# Nanobody substitutions against a peptidyl-prolyl isomerase

The target is a eukaryotic peptidyl-prolyl cis-trans isomerase.

Target sequence: MYASSLFVDMTRSKDEALDLIKKYKQQIEAGEYTFEELARTESDCSSAHSGGDLNFFSRGQMQKPFEDAAFKLEIGEMCGPVYTDSGIHLIKRIA

Starting nanobody, numbered sequentially along the chain: QVQLQESGGGLVQPGGSLRLSCAASGTSISLASMGWYRQAPGKERELVASISSKGRIKYAESVEGRFTISRDNVKNTLYLQMNSLKPEDTAMYYCRDRFPGSWGQGTQVTVSS

The two are predicted to dock like this:
């Protein structure tokens, strides 16, 4: 599985993180920004510098809620909000 | 890919201090949300302190005012300064990049007279 993540950690509040994720999702769906553009500026994961690119990963390598959501995606599809124990994600399948 | 190695644990008397270090490779700690966790025998792992990619810091209530999380982006190393240590701080301490969620091997802290 090859996917990207836009991750907002919950060091803020949970409601604040959720509001941000919903905003970014709407902006991407509206074509205002690409997933990769927002990930570079807003993501709290180190993959932000690569537009959220996590490269290839197998089952067992990511937190379970993330894995389960990612493996349901078709190529090019995005989903979210997805909760992990550290924050909230948008996930985009690349391959 | 991500490798995290904790160090700096040991045996210390109540009221003492320790500084834990976490050397990271395969990720840049300046771009990641990072955390220190601990697990005492028979208990669940619990978040002790976190620092977001943007520098926001959160502490567990039980350690606030005594512990300080920090990072050195040049050395790619996360720190936990632990002051005024109590026996209840005895635990295995773990460094974690909070997503994807890699764990270090842990360093033991024992606070005992």
């Amino acid at each position: 599985m090859y996917a990207s993540s836009l991750f907002v950690d919950m060091t803020r509040s949970k409601d604040e993180a959720l509001d941000l994720i919903k905003k970014y999702k709407q902006q991407i769906e509206a074509g205002e920004y690409t997933f990769e553009e927002l990930a570079r500026t807003e993501s709290d994961c180190s993959s932000a510098h690569s537009g959220g690119d996590l490269n290839f990963f197998s089952r067992g390598q990511m937190q379970k809620p993330f894995e389960d959501a990612a493996f349901k995606l078709e190529i090019g599809e995005m989903c979210g909000p997805v909760y992990t124990d550290s924050g909230i994600h948008l996930i985009k399948r690349i391959a | 890919q991500v490798q995290l190695q904790e160090s700096g644990g040991g045996l210390v008397q109540p009221g003492g201090s320790l500084r834990l270090s976490c050397a990271a490779s395969g990720t840049s700690i300046s771009l990641a949300s990072m955390g220190w966790y601990r697990q005492a025998p028979g208990k669940e792992r619990e978040l002790v302190a976190s620092i977001s990619s943007k520098g926001r810091i959160k502490y567990a209530e039980s350690v606030e005012g005594r512990f300080t999380i920090s990072r050195d982006n040049v050395k790619n190393t996360l720190y936990l300064q632990m002051n005024s240590l109590k026996p209840e701080d005895t635990a295995m301490y773990y460094c974690r990049d909070r997503f994807p969620g890699s764990w270090g091997q842990g360093t033991q802290v024992t606070v005992s007279s």

All structures and binding effects here are computed, not measured, and may be mistaken.

Mutant 1. Leu31Gly removes a side chain from CDR1 of the starting design, the first template, whose placement is too uncertain to assign contacts. The mutant ranks about the same, and the template stays. Gly31 makes a backbone-to-backbone hydrogen bond with target Ser46, apparently too little to bring a gain.

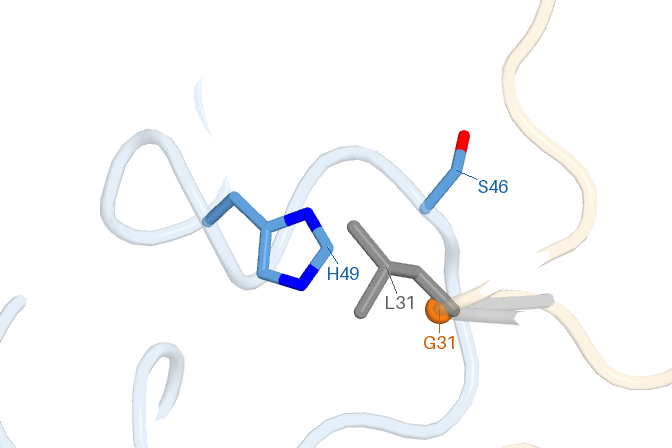
Leu31Gly near target Ser46 and His49, with the old residue gray, the new one orange and the target's residues blue. In every panel, a dashed line is a polar contact in that particular model; only those that persist from model to model count as bonds in the text.

Mutant 2. Ile57Val shortens a CDR2 residue that has no reliably modelled partners. Predicted binding is essentially unchanged, so isoleucine remains. The complex is still ill-defined and offers no structural explanation.

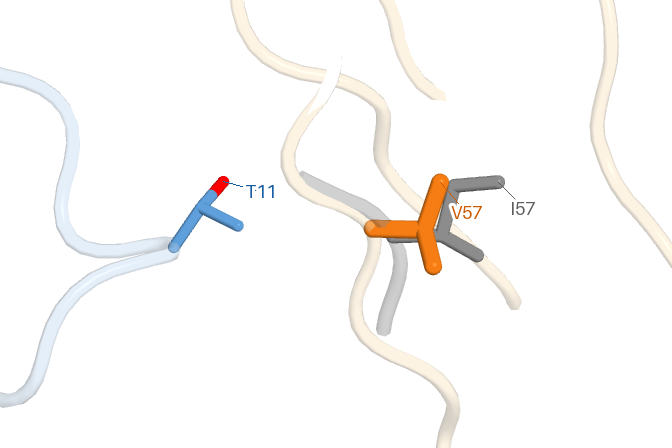
Ile57Val, shown with target Thr11.

Mutant 3. Ser52Thr adds a methyl group in CDR2, where the serine's contacts are likewise uncertain. This mutant ranks better and becomes the template. Thr52 rests against target Asp9, and its extra bulk may help settle the loop on the surface.

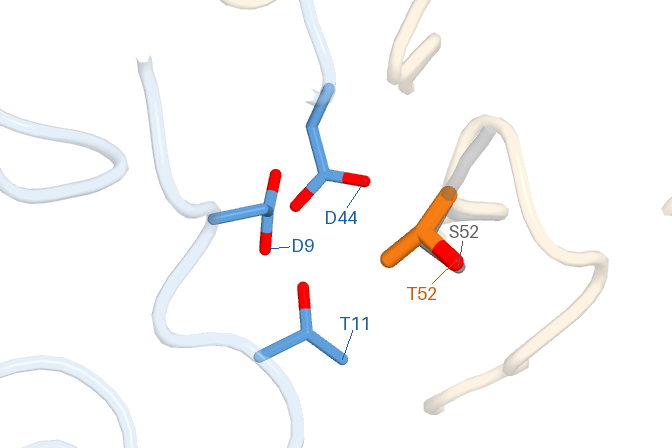
Ser52Thr with target Asp9, Thr11 and Asp44.

Mutant 4. Ser50Arg replaces a CDR2 serine that hydrogen-bonds to target Thr11. Predicted affinity is far lower, and serine is kept. The nanobody can no longer be placed reliably, perhaps because a long, charged side chain does not fit where a small hydroxyl did.

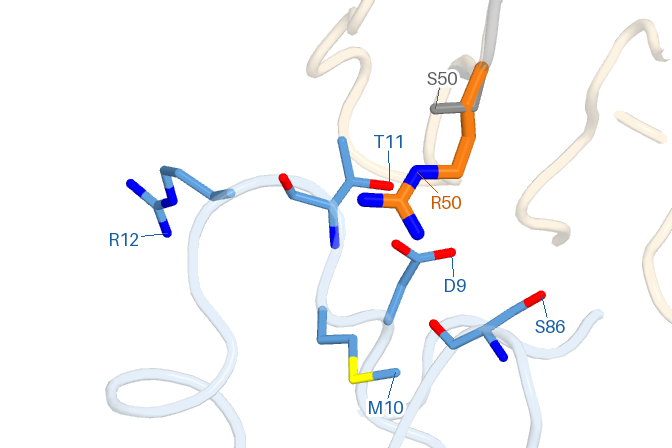
Ser50Arg laid onto the template's pose, with target Asp9, Thr11, Arg12 and Ser86.

Mutant 5. Leu31Gly and Thr52Asp are made together. In the template, Leu31 lies against target Ser46 and His49 and shares a backbone hydrogen bond with the former, while Thr52 touches target Asp9. Predicted binding is far stronger, and both substitutions enter the template. Gly31 only grazes the target's Ser43 to Ser46 stretch and His49. Binder Ser53 gains a backbone hydrogen bond to target Asp44, and binder Lys54 bonds to the target's Thr41 backbone and pairs with its Glu42. Binder Arg98 loses a backbone bond to target Ser86. Asp52 itself lies near the like charge of target Asp44, so its own contacts do not explain the gain. The pair may let CDR2 seat more favorably, but this mutant cannot divide the credit.

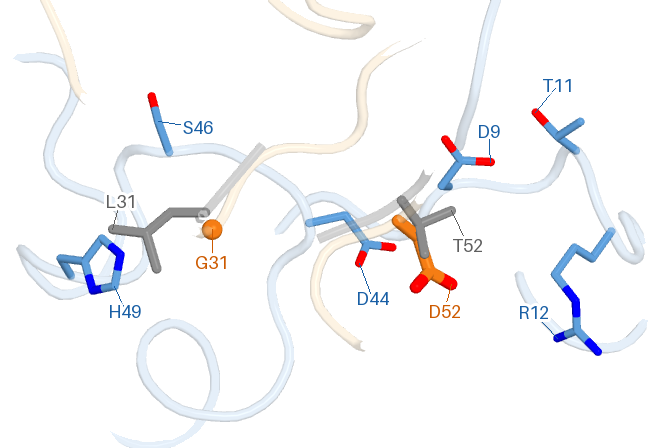
Leu31Gly and Thr52Asp with target Asp9, Arg12, Asp44, Ser46 and His49.

Mutant 6. Asp52Asn neutralizes the carboxylate near target Asp44 while preserving its shape. The result is far inferior by the score, so aspartate stays. Asn52 touches and hydrogen-bonds to target Asp9, and binder Gly31 gains a backbone bond with target Ser46. Binder Ser53 loses its backbone bond to target Asp44, and binder Lys54 trades its links for the target's Glu42 backbone and Asp44 side chain. The negative charge probably keeps CDR2 in register, possibly through attraction to nearby target Arg12.

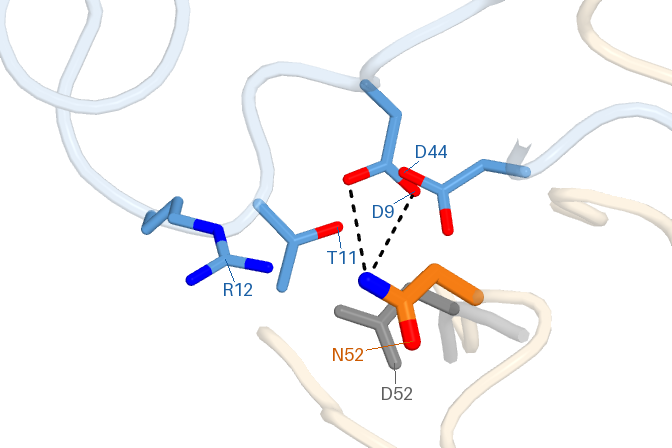
Asp52Asn among target Asp9, Thr11, Arg12 and Asp44.

Mutant 7. Arg96Val replaces a CDR3 arginine that forms a salt bridge with target Asp85. It ranks worse and is set aside. Valine finds no lasting partner, and binder Phe99 and Pro100 lose contact with target Met62, although binder Arg98 regains its backbone bond to target Ser86. The salt bridge likely helps position the rest of CDR3.

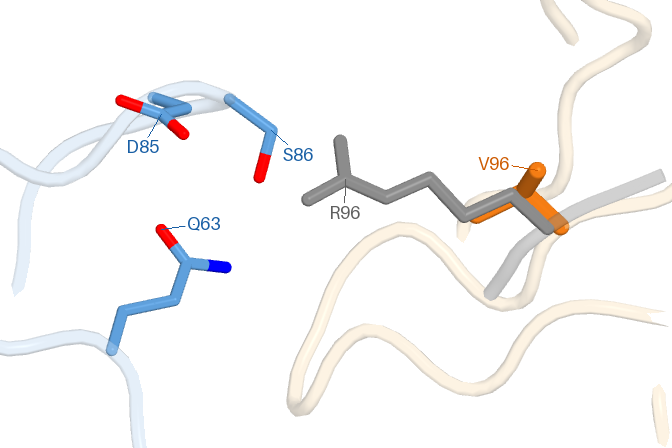
Arg96Val with target Gln63, Asp85 and Ser86.

Mutant 8. Thr27Tyr enlarges a CDR1 residue that just brushes target Ser46. Predicted affinity is lower, and threonine remains. The tyrosine leans on that serine, binder Asp52 pairs with target Arg12, and binder Arg98 meets target Phe7, while binder Pro100 leaves target Met62. These mixed changes do not clearly explain the decline.

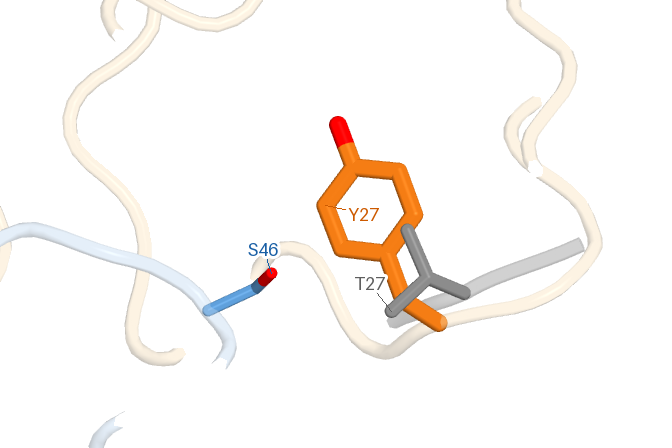
Thr27Tyr beside target Ser46.

Mutant 9. Arg98His alters a CDR3 residue that forms a salt bridge with the target's Asp9, hydrogen-bonds to its Thr11 and touches its Ser86. The mutant is superior by the score and becomes the template. His98 fits against target Phe7 and Ser86, hydrogen-bonds to target Asp9, and bonds through its backbone to target Gln63. Binder Ser33, Ser50 and Asp52 gain contacts with target Asp44, Thr11 and Arg12 respectively, the last a salt bridge, while binder Lys58 leaves target Thr11. The compact ring seems to satisfy the target's carboxylate while letting the other loops close in.

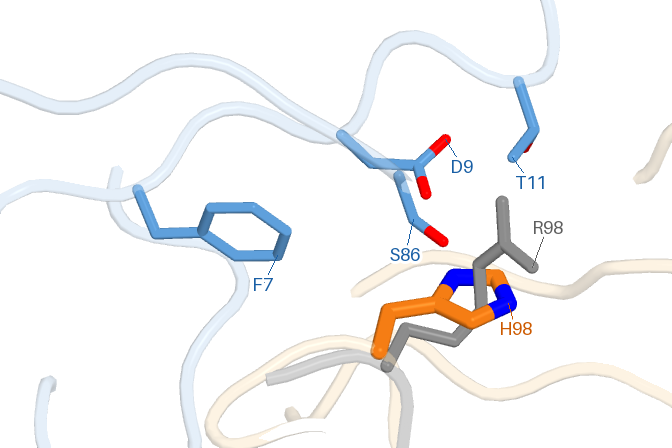
Arg98His with target Phe7, Asp9, Thr11 and Ser86.

Mutant 10. His98Arg and Phe99His change adjacent CDR3 residues. His98 has the contacts just described, and Phe99 nestles among target Phe7, Leu54, Met62, Phe66 and His89. Predicted binding is far weaker, and neither substitution is kept. No dependable arrangement of the complex emerges. Since Arg98 gave a defined interface when Phe99 was present, the likely additional harm is a polar imidazole in a largely hydrophobic pocket.

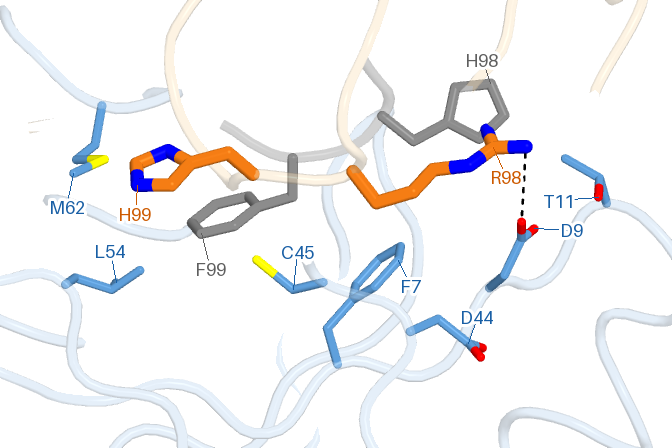
His98Arg and Phe99His with target Phe7, Asp9, Leu54 and Met62.

Mutant 11. Ser53Arg in CDR2 is combined with Arg96Ser in CDR3. Ser53 holds target Asp44 through backbone and side-chain hydrogen bonds, while Arg96 pairs with target Asp85 and bonds to target Ser86. The combination ranks far worse and is dropped. The nanobody shifts, with Arg53 reaching the backbone of target Arg40 and Thr41 and Ser96 lacking a stable partner. New contacts form elsewhere, but binder Ser33 loses its bond to target Asp9, and binder Asp52 its bridge to target Arg12. Both substitutions plausibly remove anchors, though their shares cannot be separated.

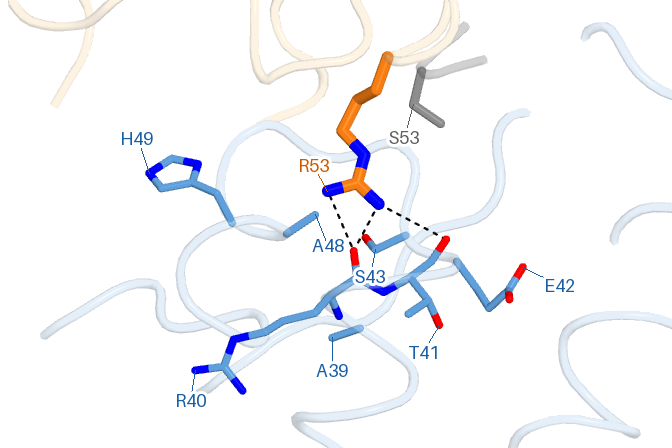
Ser53Arg with target Arg40, Thr41, Glu42 and their neighbors.

Mutant 12. Arg56Lys exchanges one cation for another at a CDR2 position lying against the similarly charged target Arg12. Predicted affinity hardly moves, and the template is unchanged. Lys56 keeps that contact and adds a backbone hydrogen bond to the same residue, but any charge repulsion presumably persists.

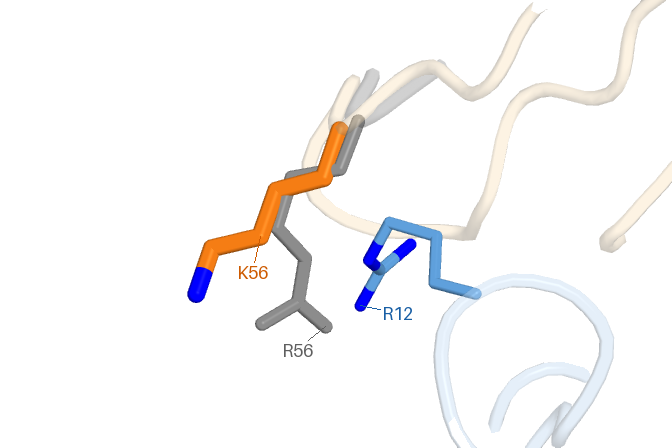
Arg56Lys beside target Arg12.

Mutant 13. Ser33His puts a ring in place of a CDR1 serine that sits against target Asp9 and Asp44, hydrogen-bonding to the first and pairing backbones with the second. By the score it is far inferior, so serine stays. The binding geometry becomes uncertain, which suggests that this snug site has no room for histidine.

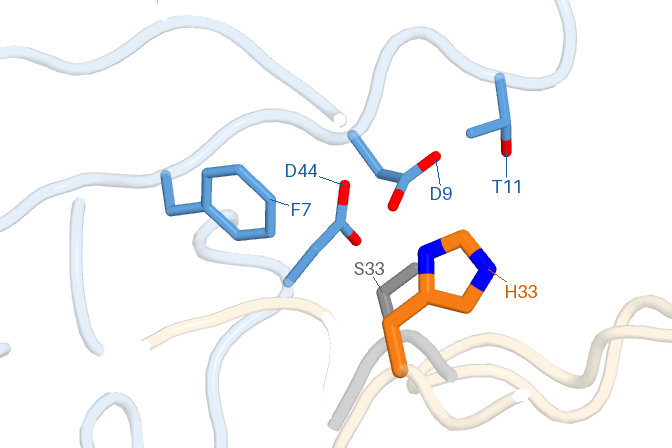
Ser33His with target Phe7, Asp9, Thr11 and Asp44.

Mutant 14. Lys54Gln removes the charge from a CDR2 residue that pairs with target Glu42 and bonds to the backbone of target Thr41. The mutant ranks about level with the template, which is retained. Gln54 merely skims that threonine, so the lysine's links appear dispensable, perhaps because water competes for them.

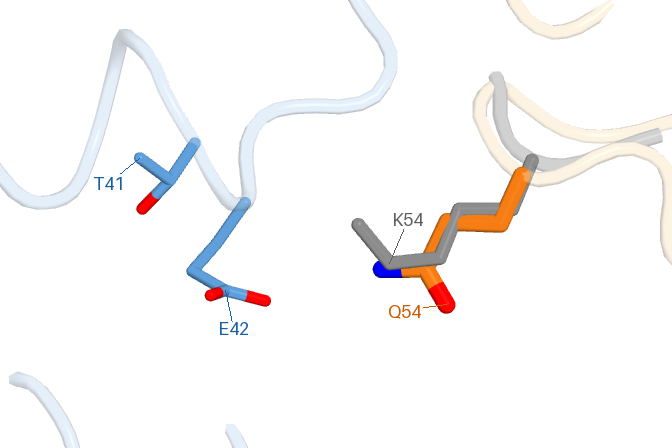
Lys54Gln with target Thr41 and Glu42.

Mutant 15. Ser30Gly trims a CDR1 residue whose backbone hydrogen-bonds to target His49. There is no appreciable change in predicted binding, and serine is kept. Gly30 has no persistent contact and binder Pro100 leaves target Met62, but binder Thr27 gains a hydrogen bond to target Ser46. These changes may be minor or may offset each other.

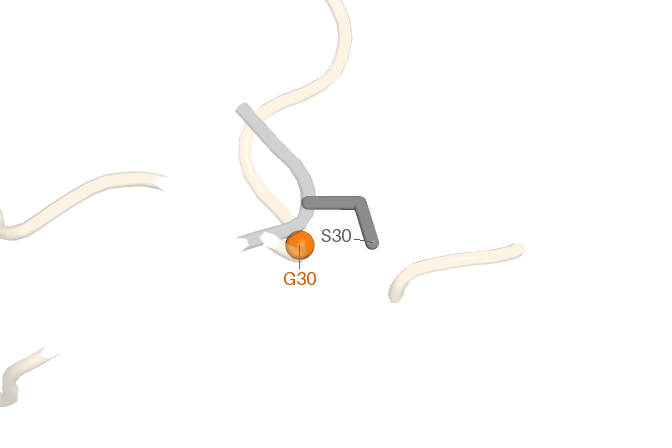
Ser30Gly, with no target residue near enough to draw.

Mutant 16. His98Asp places an acid at the CDR3 position that touches target Phe7 and Ser86 and bonds to target Asp9 and Gln63. Predicted affinity is much lower, and histidine stays. Asp98 preserves the packing and the backbone bond, but now faces target Asp9 with a like charge. Binder Ser33 and Pro100 also lose their packing against target Asp44 and Met62, respectively. Repulsion is the likely cause, since histidine and arginine can both donate a hydrogen bond to target Asp9.

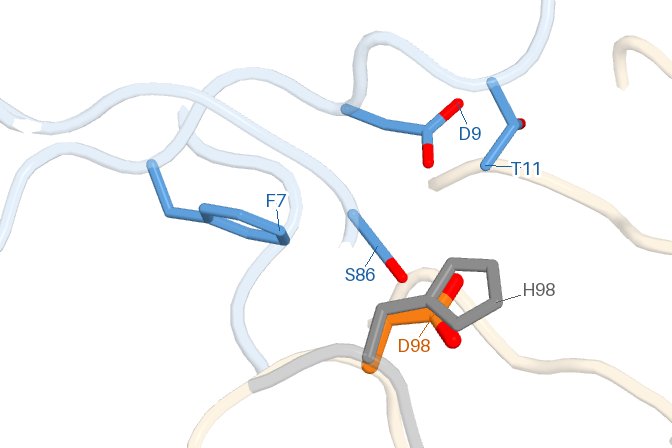
His98Asp with target Phe7, Asp9, Thr11 and Ser86.

The best design overall is mutant 9, which carries Leu31Gly, Ser52Asp and Arg98His. It ranks far better than the start, and its interface is predicted with confidence.

Final sequence: QVQLQESGGGLVQPGGSLRLSCAASGTSISGASMGWYRQAPGKERELVASIDSKGRIKYAESVEGRFTISRDNVKNTLYLQMNSLKPEDTAMYYCRDHFPGSWGQGTQVTVSS

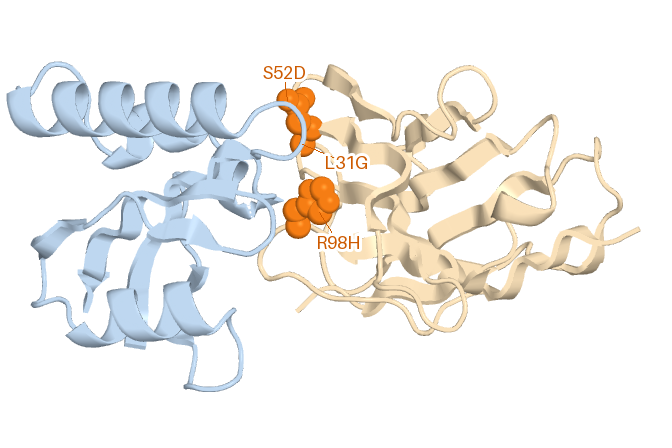
The final complex, with the target pale blue, the binder pale orange and the side chains that differ from the start as orange spheres.

Against this target, the predictions favor a CDR3 with a hydrophobic aromatic ring at position 99, filling the pocket formed by the target's Phe7, Leu54, Met62, Phe66 and His89. Beside it they favor a compact hydrogen-bond donor, histidine, at 98 for target Asp9, and arginine at 96 for target Asp85.

In the other loops they favor small hydroxyl side chains at binder positions 33, 50 and probably 53, facing target Asp9, Thr11 and Asp44. Aspartate is preferred at 52, where it can pair with target Arg12, although it was tested only alongside glycine at 31. Binder positions 30, 54 and 56 tolerate the modest changes tried.

The predictions disfavor bulky residues at binder positions 33 and 50, tyrosine at 27, a neutral amide at 52, an acid at 98, loss of the arginine at 96 and probably a polar ring at 99.